Designing a minibinder against a UPF0033 domain

A protein surface that mixes exposed hydrocarbon with charged side chains asks two things of a binder: to cover the greasy part closely, and to compensate the polar groups for any water they lose. The largely helical site considered here, on a UPF0033 domain-containing protein from Acetobacteraceae, posed this problem to a helical minibinder of 63 residues.

Target sequence: MNDALMPEQHNGTSATALDITAEKCPMTFVRTRLALDVLAPGGLLAVRLMGEEPHRNVSRSARALGHSIVADTPQPDGSVVLTIRKKEASPTPA

Starting binder sequence: SSVAEVVAALRRMSLDQVESFLNESEEMFADFLESGSSPEQERMAQIIIRAKRIVLAEKRANQ

Predicted complex (target, then binder):
Amino acid sequence: MNDALMPEQHNGTSATALDITAEKCPMTFVRTRLALDVLAPGGLLAVRLMGEEPHRNVSRSARALGHSIVADTPQPDGSVVLTIRKKEASPTPA
Amino acid sequence: SSVAEVVAALRRMSLDQVESFLNESEEMFADFLESGSSPEQERMAQIIIRAKRIVLAEKRANQ
């Protein structure tokens, strides 16, 4: 398996990784949205963030776009990894 | 991690993706700015919104 093509290291699950621990709002929103937009429907994005403000704002952004938070994993250094699942295929007009 | 990286990423997106990104991000940034932000965060939000509009106009012109 070529780990260079599999971004985040969650054993048994492949997820695109994004580290925004050095970012502040609104860049946290922007970086997260960009990563979600290139993700396949139903795909997973693991966002590593630091602080209560980015945690709440990224969660709200993802849900406002129709995605879901499937994991919220605290890290030893005080950061959190939010795992976001991109919504499934959009409705098709008949 | 800079505005330039954001512009580069936006230029790689399709027209539909940029349109969706602009509409939804503007609503969220407006909400963010209303609910409390520093002047530096407000300035960054305005710059990012402007960059999105510029990239959108470029993509529409290429259509």
């Amino acid at each position: 398996m070529n780990d260079a093509l599999m971004p985040e290291q969650h054993n048994g699950t492949s997820a695109t990784a994004l580290d925004i621990t050095a970012e502040k709002c609104p860049m946290t929103f922007v970086r997260t949205r960009l990563a979600l937009d290139v993700l396949a429907p139903g795909g997973l994005l693991a966002v590593r963030l630091m602080g209560e403000e980015p945690h709440r704002n990224v969660s709200r952004s993802a849900r406002a776009l129709g995605h879901s938070i499937v994991a919220d994993t605290p890290q030893p250094d005080g950061s959190v990894v939010l795992t976001i699942r991109k919504k499934e295929a959009s409705p098709t007009p008949a | 991690s800079s505005v330039a990286e954001v512009v580069a990423a936006l230029r790689r997106m399709s027209l539909d993706q940029v349109e969706s990104f602009l509409n939804e991000s503007e609503e969220m940034f407006a909400d963010f700015l209303e609910s409390g932000s520093s002047p530096e965060q407000e300035r960054m939000a305005q710059i990012i919104i402007r960059a999105k509009r510029i990239v959108l106009a470029e993509k529409r012109a290429n259509q």

Every structure was computed, and every binding outcome was inferred from those models without any measurement. A script chose the mutations, and each trial was built on and compared with the best design so far, called the reference. Mutations always refer to the binder. The starting design could not be placed reliably on the target, so there were initially no trustworthy contacts to read.

Trial 1, Ser1Lys+Phe21Glu, was predicted to weaken binding. It put a positive side chain at the binder's amino terminus and replaced an aromatic ring in helix 2 with a carboxylate. Losing hydrophobic surface may have mattered, but neither design had a dependable pose, and the two mutations could not be separated.

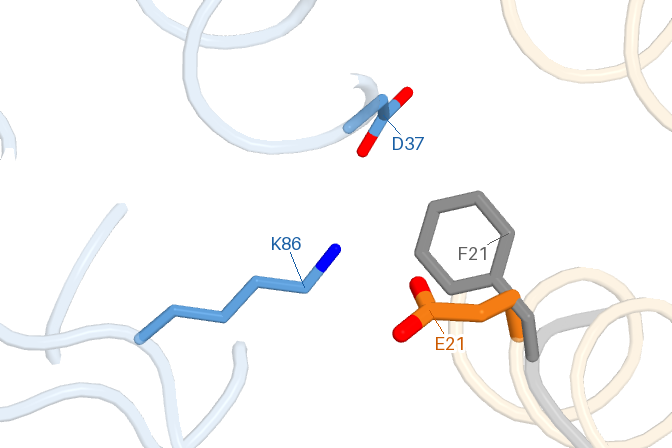
Phe21Glu near target Asp37 and Lys86, with the old binder laid onto the new pose, the old side chain gray, the new one orange and target residues blue. In every panel, a dashed line is a polar contact in that particular model; the discussion ignores those that don't recur across predictions.

In trial 2, Phe32Val left predicted binding about the same. This helix 2 position stayed hydrophobic but became smaller and branched. The binder's placement remained uncertain, and the mutation was not kept.

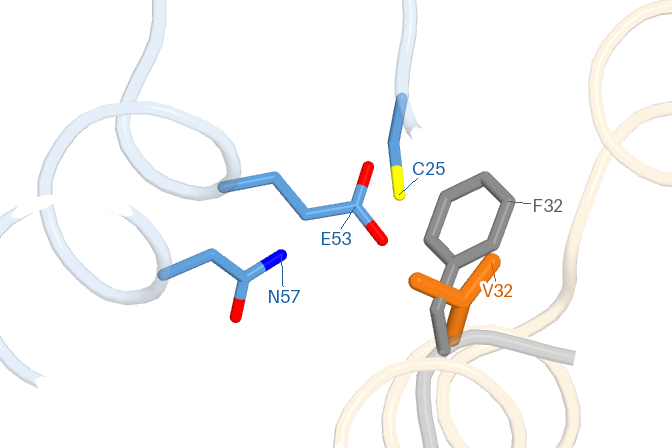
Phe32Val with target Cys25, Glu53 and Asn57, the old binder overlaid on the new pose.

Trial 3, Phe32Gln, made no appreciable difference to the modelled interaction. A polar amide settled the pose no better than valine had, so the ring at this position did not appear to be what limited the starting design.

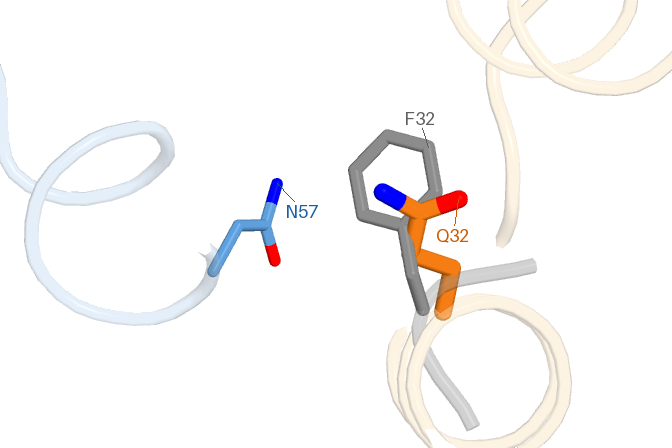
Phe32Gln beside target Asn57, the old binder overlaid on the new pose.

With Ala9Val+Phe21Tyr in trial 4, the modelled interaction got weaker. Valine added bulk to helix 1 and generally suits a helix less well than alanine, while tyrosine added a hydroxyl to the ring in helix 2. Without reliable contacts, the cause remained open.

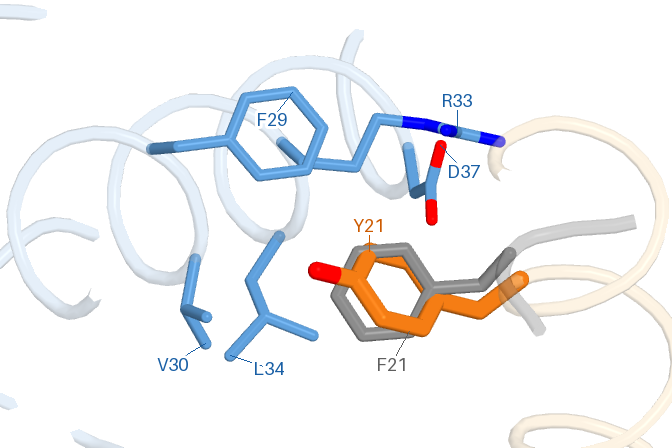
Phe21Tyr among target Phe29, Val30, Arg33, Leu34 and Asp37.

Trial 5, Leu10Phe, was essentially neutral for predicted binding. Exchanging an aliphatic side chain in helix 1 for a larger aromatic one still gave no convincing docking arrangement.

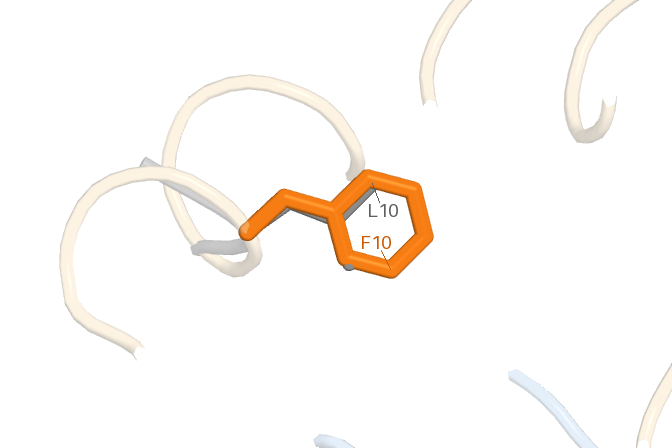
Leu10Phe, the old binder overlaid on the new pose, with no target residue near enough to be drawn.

After Asp31Glu in trial 6, the modelled interaction was much as before. The acidic side chain in helix 2 grew by a methylene, but the pose stayed unresolved. The starting design was still the reference.

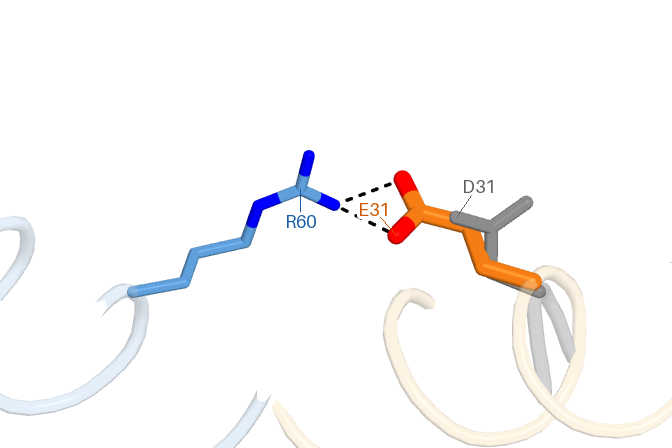
Asp31Glu near target Arg60, the old binder overlaid on the new pose.

Trial 7, Leu10Pro, was predicted to boost binding greatly. The binder now took up a defined position on the target, yet Pro10 itself made no persistent contact, so direct interactions did not explain the gain. Proline lacks a backbone amide hydrogen and tends to bend or end a helix, and it may have reshaped the end of helix 1 in a way that let the rest of the binder seat. This design became the reference.

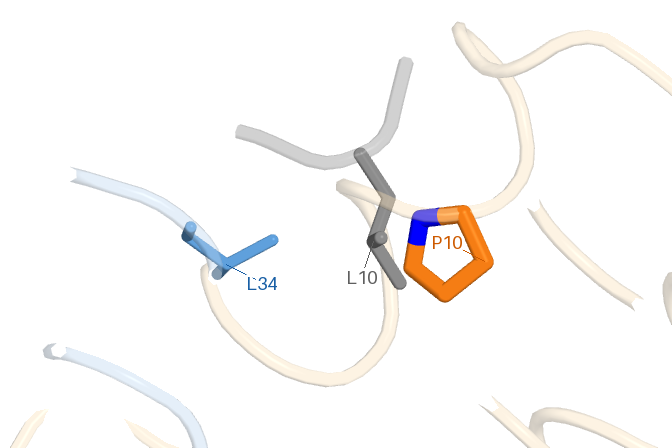
Leu10Pro with target Leu34.

In trial 8, Ser25Ala+Ser35His was predicted to diminish binding sharply. Both serines lay in helix 2, where Ser25 had rested against target Phe29 and Ser35 had only grazed target Arg56. The variant lost its defined pose. Either removing the hydroxyl beside the target's ring or adding an imidazole at the periphery could have been responsible.

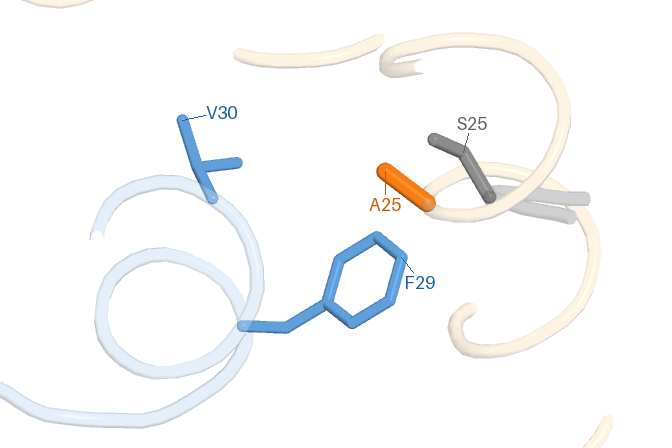
Ser25Ala beside target Phe29 and Val30.

The modelled interaction also got much weaker with Ser20Asp+Ser25Ala in trial 9. Binder Ser20, in helix 2, had hydrogen bonded to target Arg33. Aspartate might seem a natural partner for that arginine, but the variant could not be docked with confidence. Ser25Ala was common to this loss and the previous one, which cast suspicion on altering the contact with target Phe29, although it was never tested alone.

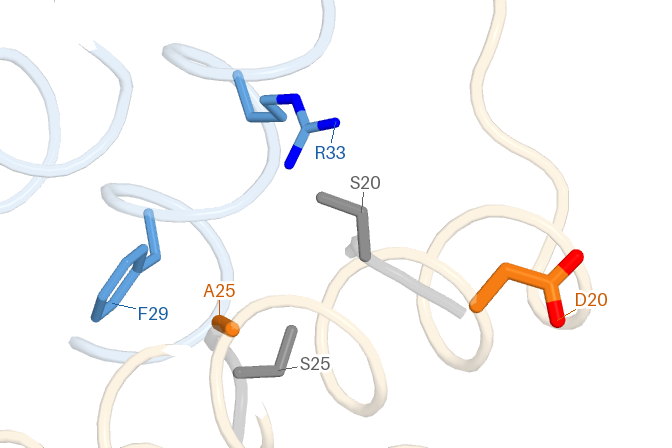
Ser25Ala and Ser20Asp with target Phe29 and Arg33.

Trial 10, Ile48Trp, was predicted to weaken binding severely. The isoleucine in helix 3 had fitted against target Pro26 and Val30, and with tryptophan no reliable pose remained. The indole was probably too large for a space that an aliphatic side chain already filled.

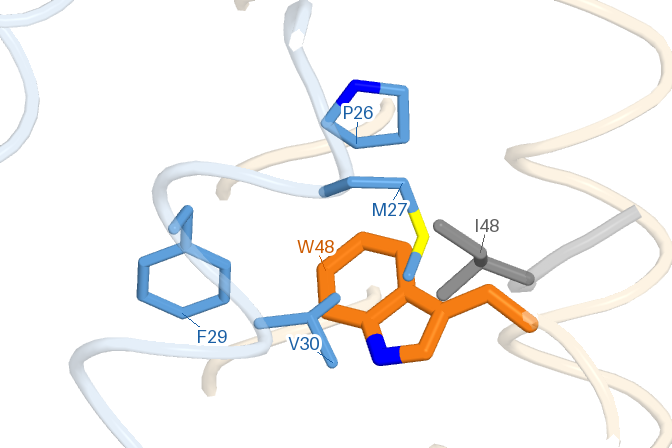
Ile48Trp among target Pro26, Met27, Phe29 and Val30.

Trial 11, Glu24Gln+Ser37Gly, was predicted to strengthen binding. In helix 2, Glu24 had lain against target Phe29 and Leu65, with a salt bridge to Arg33 and a hydrogen bond to Ser61. Gln24 kept that packing and hydrogen bonded to target Arg33 and the backbone of Ser61. A neutral amide can both donate and accept hydrogen bonds and is cheaper to bury than a carboxylate, which may have outweighed the lost salt bridge. Binder position 37 had no lasting target contact before or after, but glycine could have relaxed its loop, so neither mutation could take sole credit. Both entered the reference.

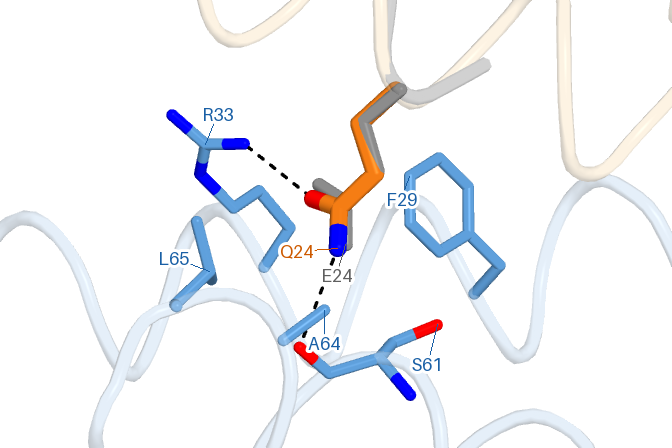
Glu24Gln among target Phe29, Arg33, Ser61, Ala64 and Leu65.

With Phe21Val in trial 12, the modelled interaction got far weaker. The binder's ring had spread across target Phe29, Val30, Arg33 and Leu34, and its replacement left the placement uncertain. Valine, though hydrophobic, presumably lacked the reach and broad face needed to cover this stretch of target helix.

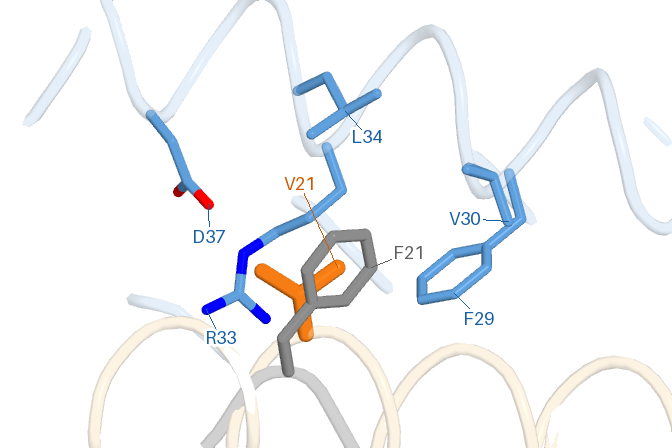
Phe21Val laid onto the earlier pose, with target Phe29, Val30, Arg33, Leu34 and Asp37.

Gln24Tyr, in trial 13, was predicted to diminish binding greatly. Glutamine had linked target Arg33 to the Ser61 backbone while lying along Phe29 and Leu65, whereas the tyrosine variant had no dependable pose. A rigid phenol could probably neither fit the same space nor reproduce the amide's hydrogen bonds.

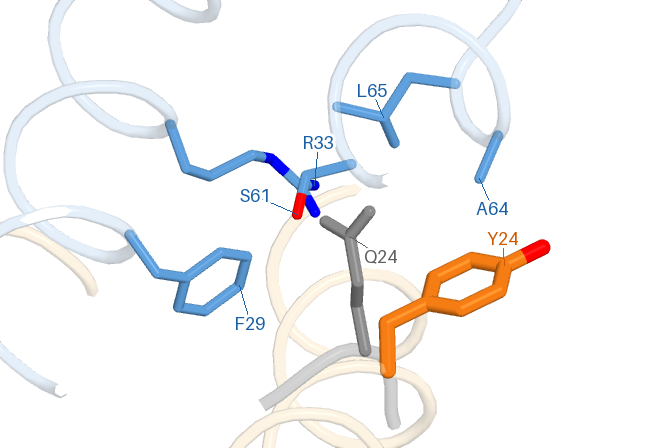
Gln24Tyr laid onto the earlier pose, with target Phe29, Arg33, Ser61, Ala64 and Leu65.

In trial 14, Ala45Trp made the modelled interaction much stronger. Alanine in helix 3 had reached only target Pro26, while tryptophan extended over Cys25, Pro26 and Phe29. Other contacts gave way: the binder's own Phe29 left target Pro26 and Phe29, and binder Phe32 left target Cys25. The indole thus took over this patch and apparently covered it more effectively. Unlike the tryptophan at position 48, it replaced a very small residue, where there was plausibly room to grow. The mutation was carried forward.

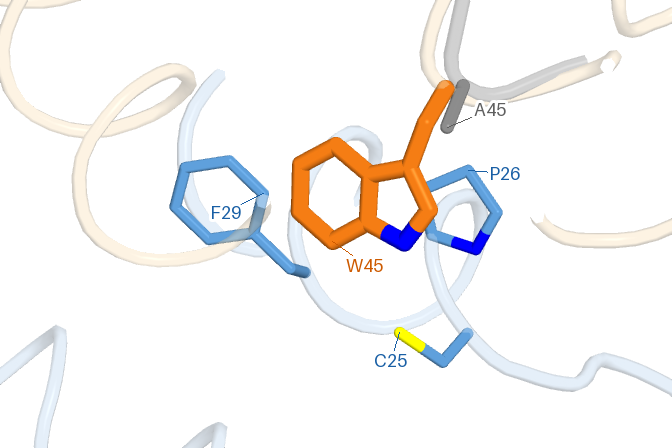
Ala45Trp against target Cys25, Pro26 and Phe29.

Trial 15, Phe21Val+Gln24Arg, was predicted to weaken binding drastically. In the reference, Phe21 still covered target Phe29, Val30, Arg33 and Leu34, and Gln24 kept its hydrogen bonds while touching target Phe29, Ser61 and Leu65. The variant had no trustworthy pose despite retaining Trp45. Arginine might have been repelled by target Arg33, but Phe21Val had already been very damaging alone, so the arginine's share was unknown.

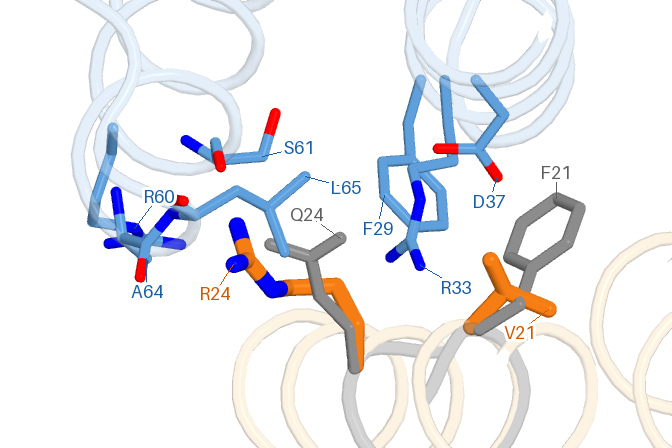
Gln24Arg and Phe21Val laid onto the earlier pose, with target residues including Phe29, Arg33, Ser61 and Leu65.

Trial 16, Trp45Val, was predicted to diminish binding by a wide margin. The binder stayed docked, but valine touched only target Pro26, giving up Cys25 and Phe29. Binder Phe32 regained target Cys25 and binder Ile48 regained target Val30, while binder Met28 lost target Ser61. The recovered contacts evidently did not make up for the indole, which supported the idea that position 45 needed a broad side chain.

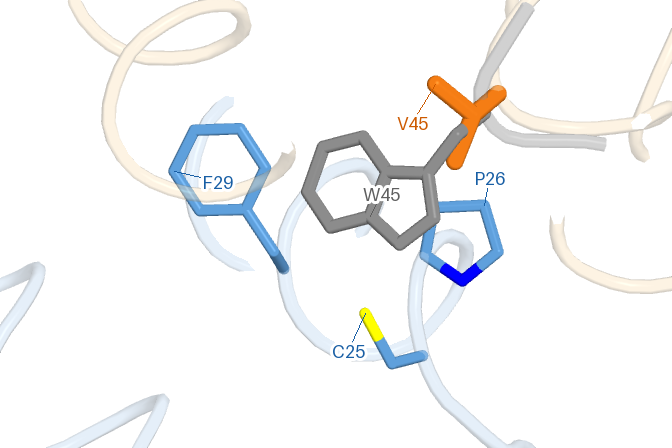
Trp45Val with target Cys25, Pro26 and Phe29.

The best design overall was that of trial 14, carrying Leu10Pro+Glu24Gln+Ser37Gly+Ala45Trp. It had a confidently modelled interface and was predicted to bind far more strongly than the start.

Final binder sequence: SSVAEVVAAPRRMSLDQVESFLNQSEEMFADFLESGGSPEQERMWQIIIRAKRIVLAEKRANQ

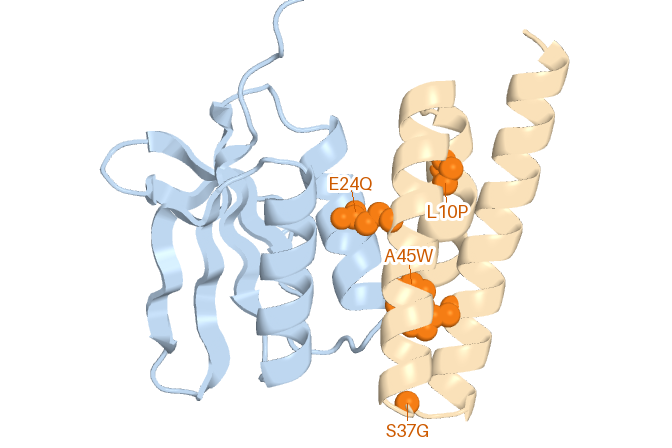
The whole final complex, with the target pale blue, the binder pale orange and side chains that differ from the start as orange spheres.

Taken together, the predictions favored a binder that covered the target's hydrophobic strip from Cys25 to Leu34, using phenylalanine at position 21, tryptophan at 45 and the more compact isoleucine at 48. In the final model, binder Val6 extended this cover to target Met27 and Val30, Ala9 to Leu34, Met13 to Asp37, Met28 to Phe29, Asn57 and Ser61, and Met44 to Pro26. Polar groups met the rim: binder Ser20 and Gln24 hydrogen bonded to target Arg33, Gln24 and Gln41 bonded to the target backbone at Ser61 and Cys25 respectively, and binder Asp31 formed a salt bridge with target Arg60.

The predictions also favored proline at binder position 10, apparently for an indirect effect, and a slim amide at 24, tested together with glycine at 37. They argued against shrinking position 21 or 45 to valine, against tyrosine at 24 or tryptophan at 48, and, less certainly, against replacing Ser25 with alanine.